# Editing a minibinder against a Klebsiella pneumoniae PIG-L deacetylase family protein

The binder covered a largely hydrophobic patch of strands and helices on this PIG-L deacetylase family protein, bordered by charged side chains.

Target sequence: MKKWLIISPHADDAELGCGGAMSRAVENDIEVHIAVVTIKGEWHVRNGIYVSSETRKKELTNAMLEAGATLHIINKINDNEDFDLCSSSKSRCVNAIDLLIENIKPDIIFIPVPSFHQEHKWVYECSIAATRTTKNADSPKSVIAYEYPPAGWGDSGS

Starting 64-residue minibinder: QIVIPRMSLQMILEVVAEAIANDSSDPEDLREALKEVFDENGMPYTEEDDDVADRFYEFIKEQR

A model of the two together, with the target as the first chain:
Amino acid sequence: MKKWLIISPHADDAELGCGGAMSRAVENDIEVHIAVVTIKGEWHVRNGIYVSSETRKKELTNAMLEAGATLHIINKINDNEDFDLCSSSKSRCVNAIDLLIENIKPDIIFIPVPSFHQEHKWVYECSIAATRTTKNADSPKSVIAYEYPPAGWGDSGS
Amino acid sequence: QIVIPRMSLQMILEVVAEAIANDSSDPEDLREALKEVFDENGMPYTEEDDDVADRFYEFIKEQR
Repeated sequence: MKKWLIISPHADDAELGCGGAMSRAVENDIEVHIAVVTIKGEWHVRNGIYVSSETRKKELTNAMLEAGATLHIINKINDNEDFDLCSSSKSRCVNAIDLLIENIKPDIIFIPVPSFHQEHKWVYECSIAATRTTKNADSPKSVIAYEYPPAGWGDSGS
Repeated sequence: QIVIPRMSLQMILEVVAEAIANDSSDPEDLREALKEVFDENGMPYTEEDDDVADRFYEFIKEQR
């Protein structure tokens, strides 16, 4: 059985858009794992409604169950906490990803490309470090770097 | 070895899962799959994207 590990910086709308593709992978006997680096509460600007970190965790958990994927959460941030991922310990994030690689032994690891978004670059750096320092590299591992939806086209928002 | 397509996660998952499901050994099948995914996402497909399809083909071949 093929095993995939997806490293995602946040539980964003892009991750919700992948549910159909994850379901197809699972239907083809692929064991799909997704590791979300950070879950925290968020303001939905259009509605003026705050969505708690617990609600976001429940929504993501349900979406992954429907897709047949296994969810892992590295940092769940309580709603009253300030959190700056880029100031946190990279070694702890690297170790968390390294343990996932060791336990899952994925055939393919999907990581975010580095971008002007500092958290994406930070997660990319942790992911690369984990893949290069893993002593369990005896199993073939392939790395695919993915982009979030193109925001840098210059035709949106400016 | 890092493959860096200029594609979203959804696009990549669709192409790779489709290629595995079809057990394709022909790189033209990968190019056709990539064209469909680009079209579905409103992205122009060019001959430079054929290089991406070729890298996916080599990647998938290594997974077999």

At the start, binder Val3 and Met7 made backbone hydrogen bonds along target Val143, Ala145 and Glu147. The binder's first helix lay across target Trp4, Phe110 and Tyr146, and its third helix reached target Ser142 and Ile144. All structures and effects on binding here were computed from a model of the interface, and none was measured.

## Candidate 1: Ile4His + Ile12Val + Gln63Leu

Binder Ile4, in the opening loop, touched target Ala145; first-helix Ile12 met target Phe110, Ile144 and Tyr146; and third-helix Gln63 hydrogen-bonded to target Lys2 and Ser142. The candidate scored level with the starting design and was set aside. Histidine added target Val113 and a hydrogen bond to Glu147, while valine kept only Phe110 and leucine lost the Ser142 bond. Gains and losses may have cancelled.

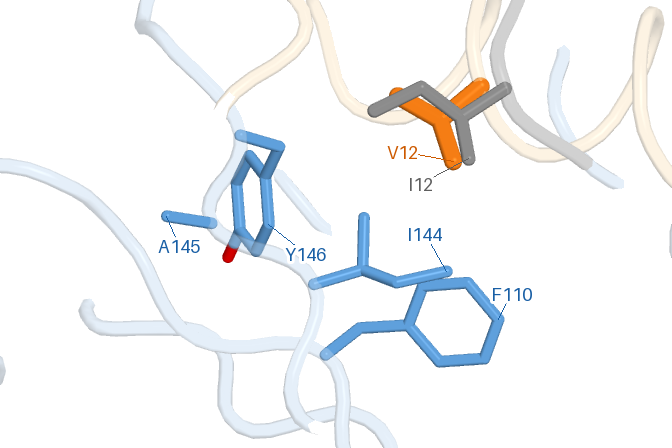
Ile12Val, with the old side chain gray, the new one orange, and target Phe110, Ile144 and Tyr146 blue. In every panel, a dashed line is a polar contact in that particular model; the description keeps to bonds found in a majority of the models.

## Candidate 2: Leu13Ile

Leu13, in the binder's first helix, rested against target Trp4, Ile6, Ala21 and Phe110. The edit came out ahead in the prediction and was kept. Isoleucine retained only target Trp4 and Ala21. Elsewhere, the binder gained target Asn28 and Asp107, while its Phe59 lost target Ile108, so the beta-branched side chain may have reseated the binder.

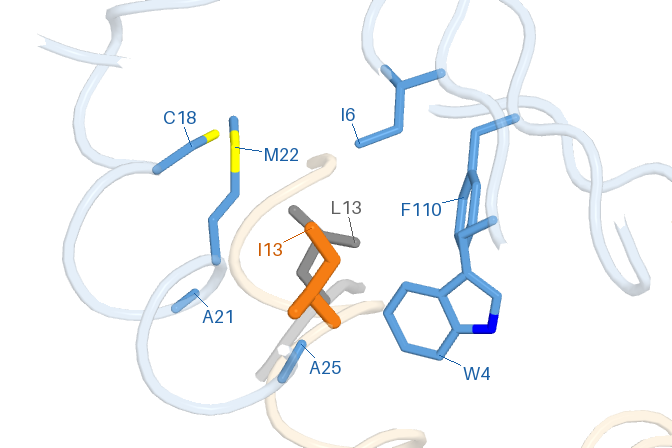
Leu13Ile among target Trp4, Ile6, Ala21 and Phe110.

## Candidate 3: Glu14Ala

First-helix Glu14, initially salt-bridged to target Arg24, now only grazed that residue and target Ala21. Alanine scored below the best design so far. Its complex could not be placed reliably, but losing a negative charge near the arginine is a plausible cost.

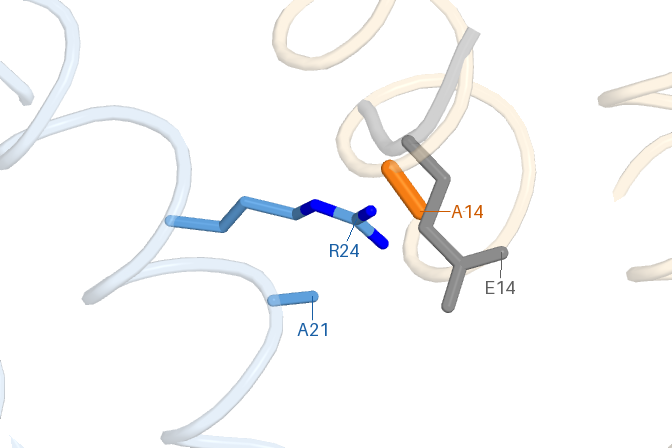
Glu14Ala beside target Ala21 and Arg24.

## Candidate 4: Phe59Arg

Phe59, in the binder's third helix, lay against target Ser142 and Ile144. Arginine came out behind. The binding geometry was uncertain, though a charged group probably suits the nonpolar surface of Ile144 poorly.

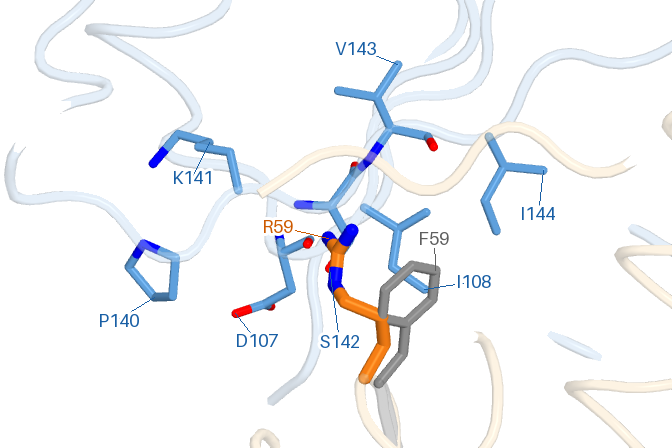
Phe59Arg laid onto the earlier design's pose, near target Ile108, Ser142 and Ile144.

## Candidate 5: Ala21Met

The binder's own Ala21, in the first helix, touched target Asn28. Methionine scored below the best design so far. No dependable arrangement emerged, so crowding by the longer side chain is only a guess.

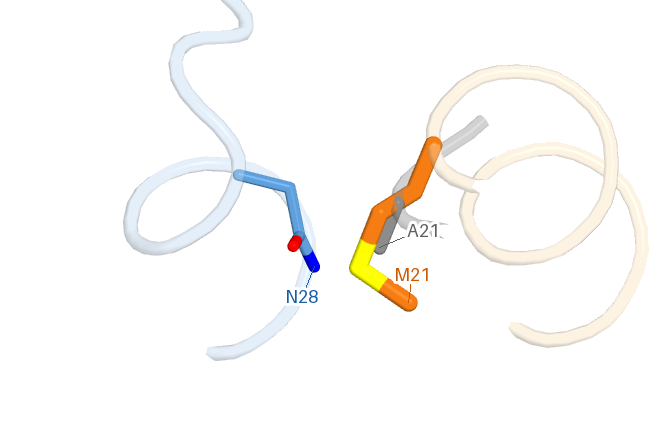
Ala21Met next to target Asn28.

## Candidate 6: Arg6Gln

Binder loop residue Arg6 brushed target Glu147. The prediction put glutamine behind. It left the binder's placement unresolved, but removing the positive charge may have weakened an attraction to the glutamate that needs little direct contact.

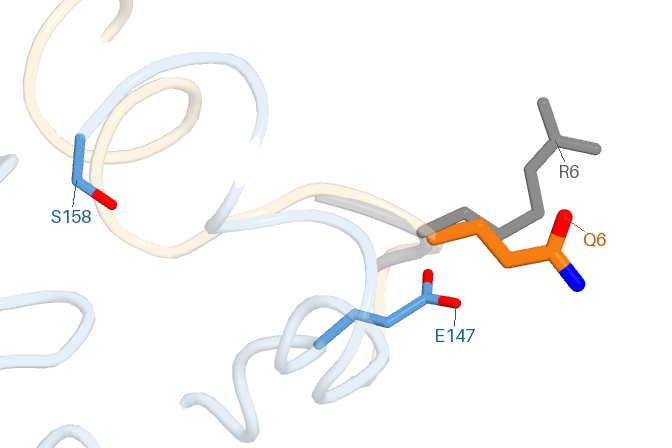
Arg6Gln with target Glu147 and Ser158.

## Candidate 7: Leu9Phe

First-helix Leu9 nestled among target Ile6, Cys18, Phe110 and Tyr146. Phenylalanine scored below the best design so far. Its contacts could not be established; although hydrophobic, the rigid ring may be too bulky for this pocket.

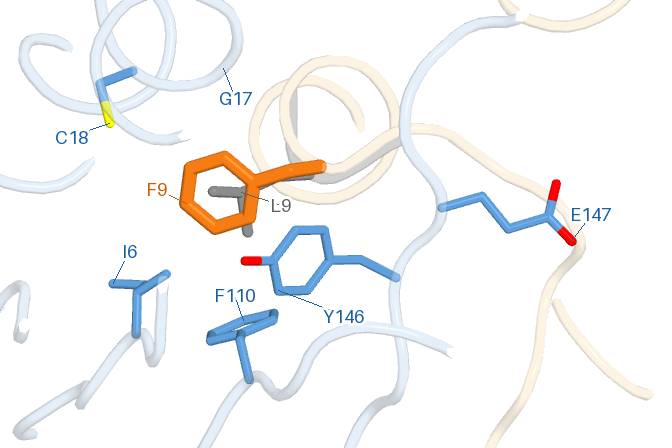
Leu9Phe among target Ile6, Cys18, Phe110 and Tyr146.

## Candidate 8: Ser8Phe

Binder Ser8, just before the first helix, made glancing contact with target Tyr146 and Glu147. This candidate came out far behind. The model settled on no clear docking. Serine often caps the start of a helix, so phenylalanine may have removed a cap as well as crowding the turn.

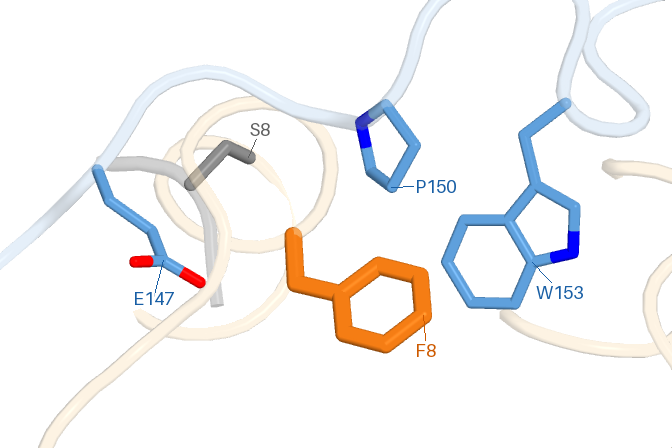
Ser8Phe near target Glu147, Pro150 and Trp153.

## Candidate 9: Val16Leu

Val16, in the binder's first helix, touched target Trp4. Leucine scored far above the best design so far and was carried forward. It reached target Phe110 as well as Trp4, probably filling space between the rings that valine was too short to occupy. Binder Arg6, Ile13 and Ile20 also picked up target Glu147, Met22 and Ile30, respectively, while binder Ala21 lost target Asn28.

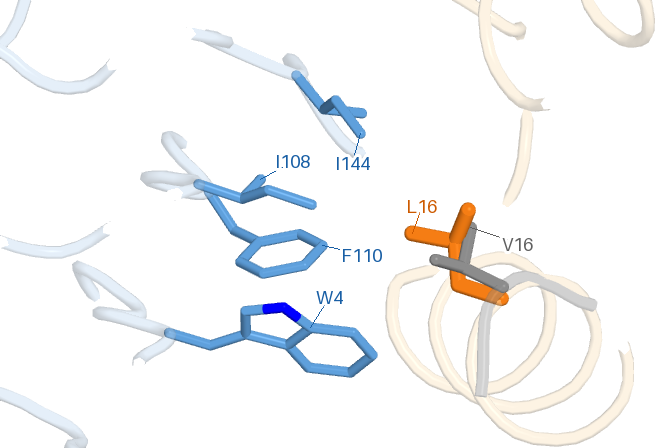
Val16Leu with target Trp4, Ile108, Phe110 and Ile144.

## Candidate 10: Ile20Arg

First-helix Ile20 leaned on target Trp4 and Ile30. Arginine fell far behind in the prediction. It sat close to target Lys2, and binder Gln63 lost its contacts with that lysine, including a backbone hydrogen bond. Repulsion between the positive charges is the likely cause.

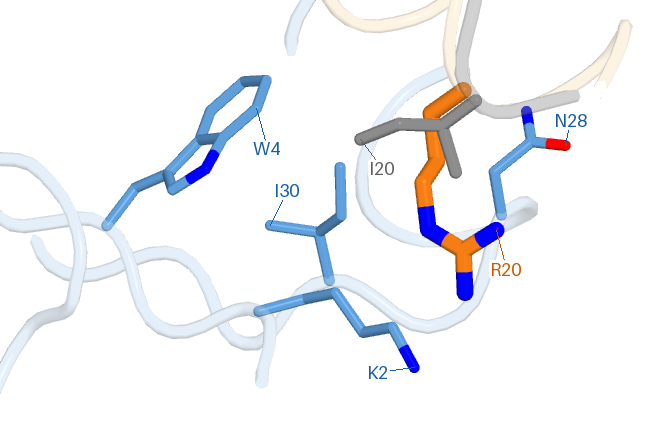
Ile20Arg near target Lys2, Trp4 and Ile30.

## Candidate 11: Arg6Glu + Leu9Asp + Phe59Leu

Binder Arg6 touched target Glu147, Leu9 filled the pocket by target Phe110, and Phe59 met target Ser142 and Ile144. Together the edits scored far below the best design so far. No trustworthy complex resulted. Burying aspartate and placing glutamate near Glu147 could both be costly, but no single edit can be blamed.

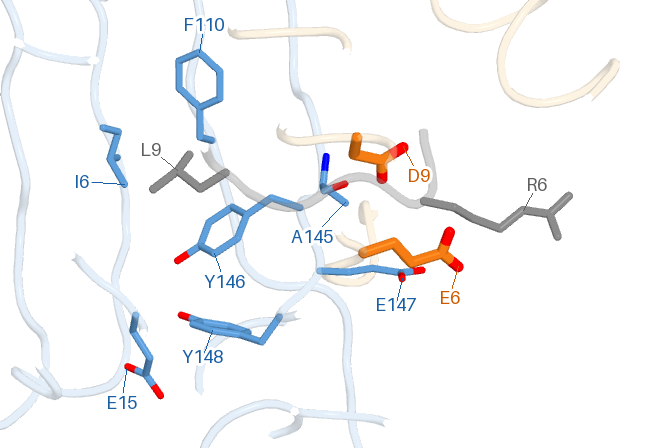
Leu9Asp and Arg6Glu laid onto the earlier design's pose, near target Ile6, Phe110, Tyr146 and Glu147.

## Candidate 12: Phe59Ile

The ring of binder Phe59 still covered target Ser142 and Ile144. Isoleucine came out ahead and was retained. It held both contacts and added target Ile108, suggesting that a compact, branched hydrophobe fits these strands better than a flat ring.

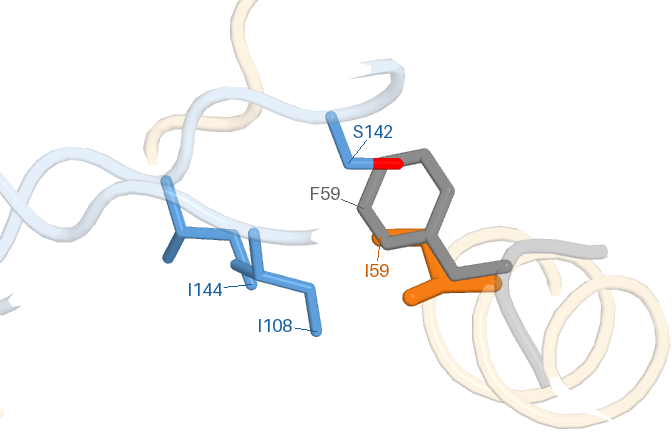
Phe59Ile against target Ile108, Ser142 and Ile144.

## Candidate 13: Glu62Asp

Glu62, in the binder's third helix, had no consistent partner on the target. Aspartate scored about the same and was not kept. A backbone hydrogen bond to target Lys2 appeared, evidently with little benefit.

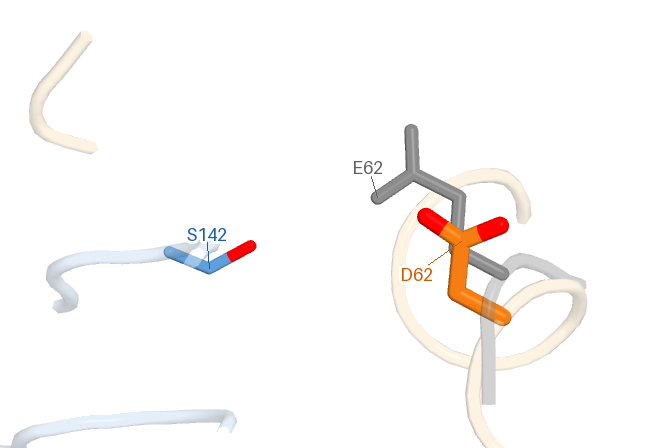
Glu62Asp near target Ser142.

## Candidate 14: Ala17Ile

First-helix Ala17 sat against target Arg24 and Ala25. The candidate tied with the best design so far, which stayed in place. Isoleucine added target Trp4, but binder Ile13 lost target Met22 and binder Ile20 lost target Ile30, perhaps an even trade.

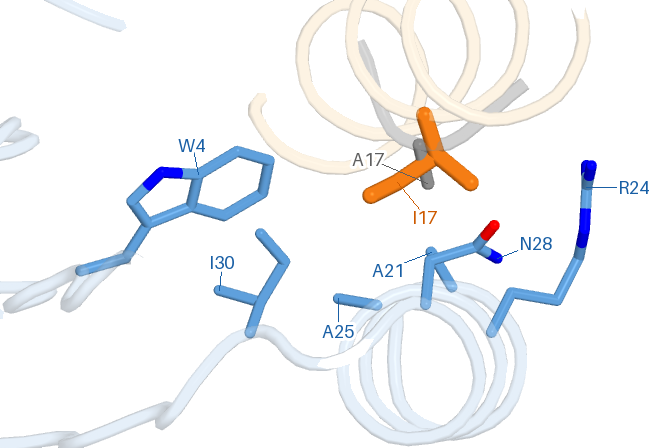
Ala17Ile beside target Trp4, Arg24 and Ala25.

## Candidate 15: Ile20Ala

Binder Ile20 bridged target Trp4 and Ile30. Alanine came out level and was not adopted. It only skimmed target Lys2 and Ile30, while binder Ala21 regained target Asn28. Bulk seems dispensable here, so arginine's earlier penalty probably came from what it introduced.

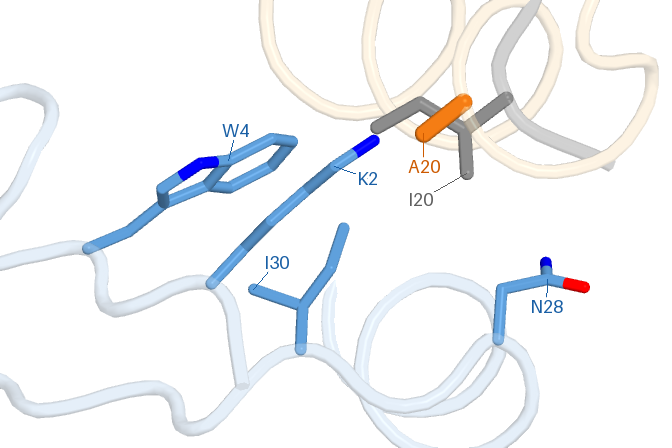
Ile20Ala near target Lys2, Trp4, Asn28 and Ile30.

## Candidate 16: Glu14Asp + Ala17Ile + Met43Arg

Binder Glu14 grazed target Ala21, binder Ala17 touched target Arg24 and Ala25, and binder loop residue Met43 had no lasting contact. The combination scored above the best design so far, and all three edits were kept. Aspartate formed a salt bridge with target Arg24, isoleucine met target Trp4, Ala25 and Asn28, and arginine found no steady partner. Contacts with target Met22 and Ile30 were again lost. Since Ala17Ile alone was neutral, the salt bridge is an attractive explanation, but its effect was not isolated.

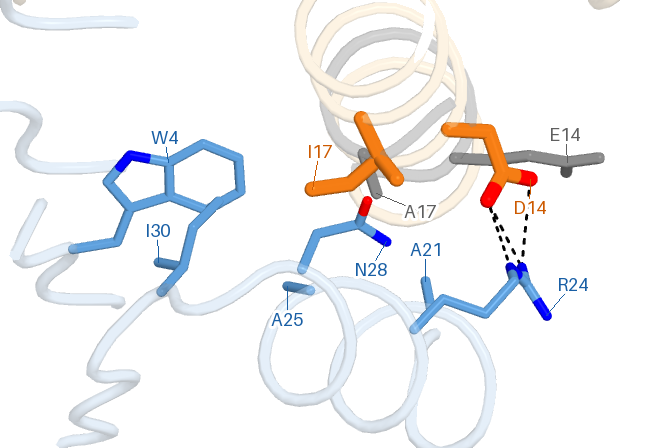
Ala17Ile and Glu14Asp with target Trp4, Arg24, Ala25 and Asn28.

## Candidate 17: Gln63Leu

Near the binder's C-terminus, Gln63 contacted target Lys2, Asp107 and Ile108. Leucine scored about the same and was dropped. It gave up Ile108 and gained a backbone hydrogen bond to Lys2, suggesting a tolerant position.

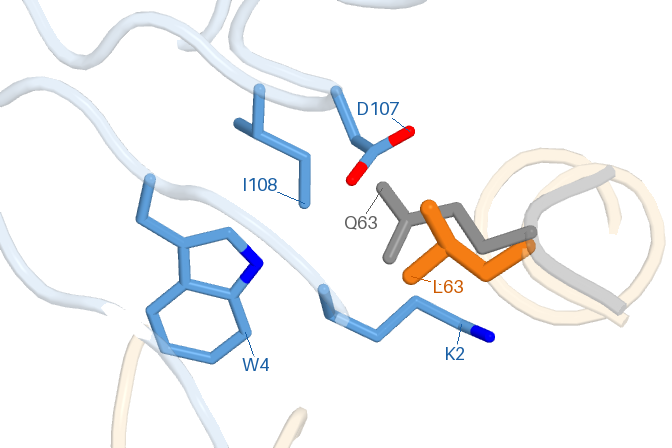
Gln63Leu beside target Lys2, Asp107 and Ile108.

## Candidate 18: Glu18Asp

First-helix Glu18 made no regular contact with the target. The prediction was essentially unchanged, and glutamate stayed. Aspartate likewise remained off the interface with the same charge, which probably explains the tie, although binder Phe56 lost target Ile144.

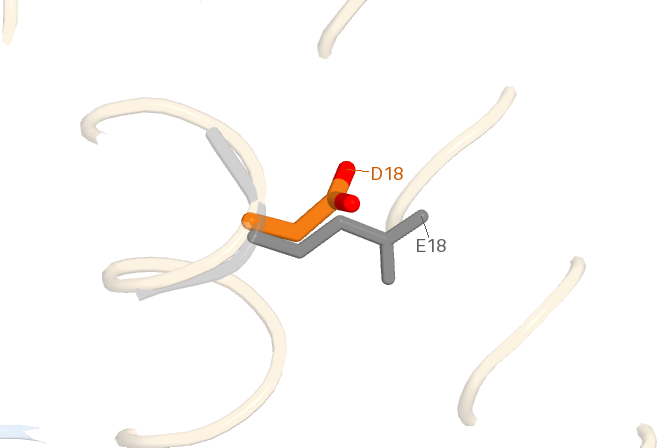
Glu18Asp, with no target residue close enough to draw.

## Candidate 19: Glu62Asp

Binder Glu62 now lightly touched target Lys141. Aspartate again came out level and was left out. It preserved both the charge and the faint contact, so side-chain length seems to matter little here.

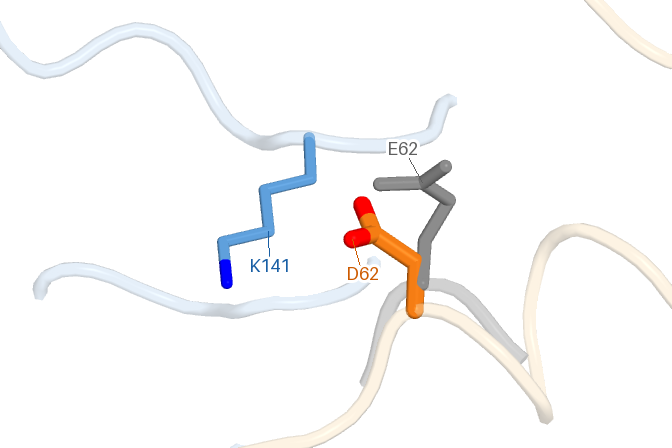
Glu62Asp next to target Lys141.

## The final design and what the target wants

Candidate 16 was the overall best, carrying Leu13Ile + Glu14Asp + Val16Leu + Ala17Ile + Met43Arg + Phe59Ile. It scored far above the start, with a confidently predicted interface.

Final sequence: QIVIPRMSLQMIIDVLIEAIANDSSDPEDLREALKEVFDENGRPYTEEDDDVADRFYEIIKEQR

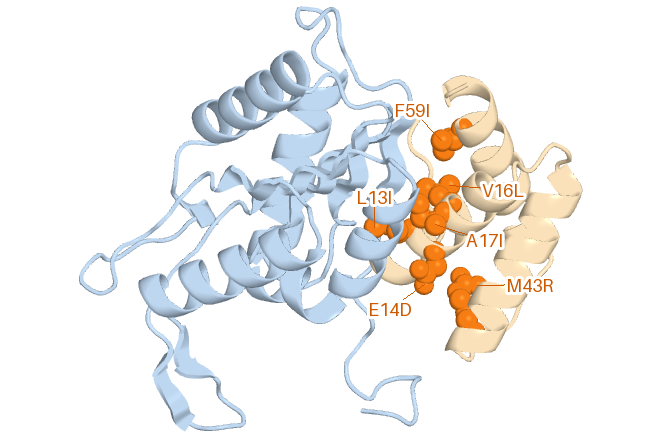
The final complex, with the target pale blue, the binder pale orange and side chains that differ from the start as orange spheres.

The predictions favor a binder whose opening loop pairs with the target backbone through positions 3 and 7, and whose first helix presents closely fitted aliphatic side chains. Binder Leu9 fills the pocket of target Ile6, Cys18, Phe110 and Tyr146, with binder Ile12 alongside. Isoleucine is preferred at binder position 13, and leucine at 16, spanning target Trp4 and Phe110, gave the largest predicted gain. On the third helix, isoleucine at 59 suits target Ile108 and Ile144.

Around this core, the predictions favor an acidic residue at binder position 14 near target Arg24, arginine at 6 near target Glu147, and serine at 8. Binder positions 18, 62 and 63 tolerated the edits tried. The choices to avoid, by the same predictions, are phenylalanine at 8 or 9, methionine at 21, arginine at 59 and arginine at 20 beside target Lys2.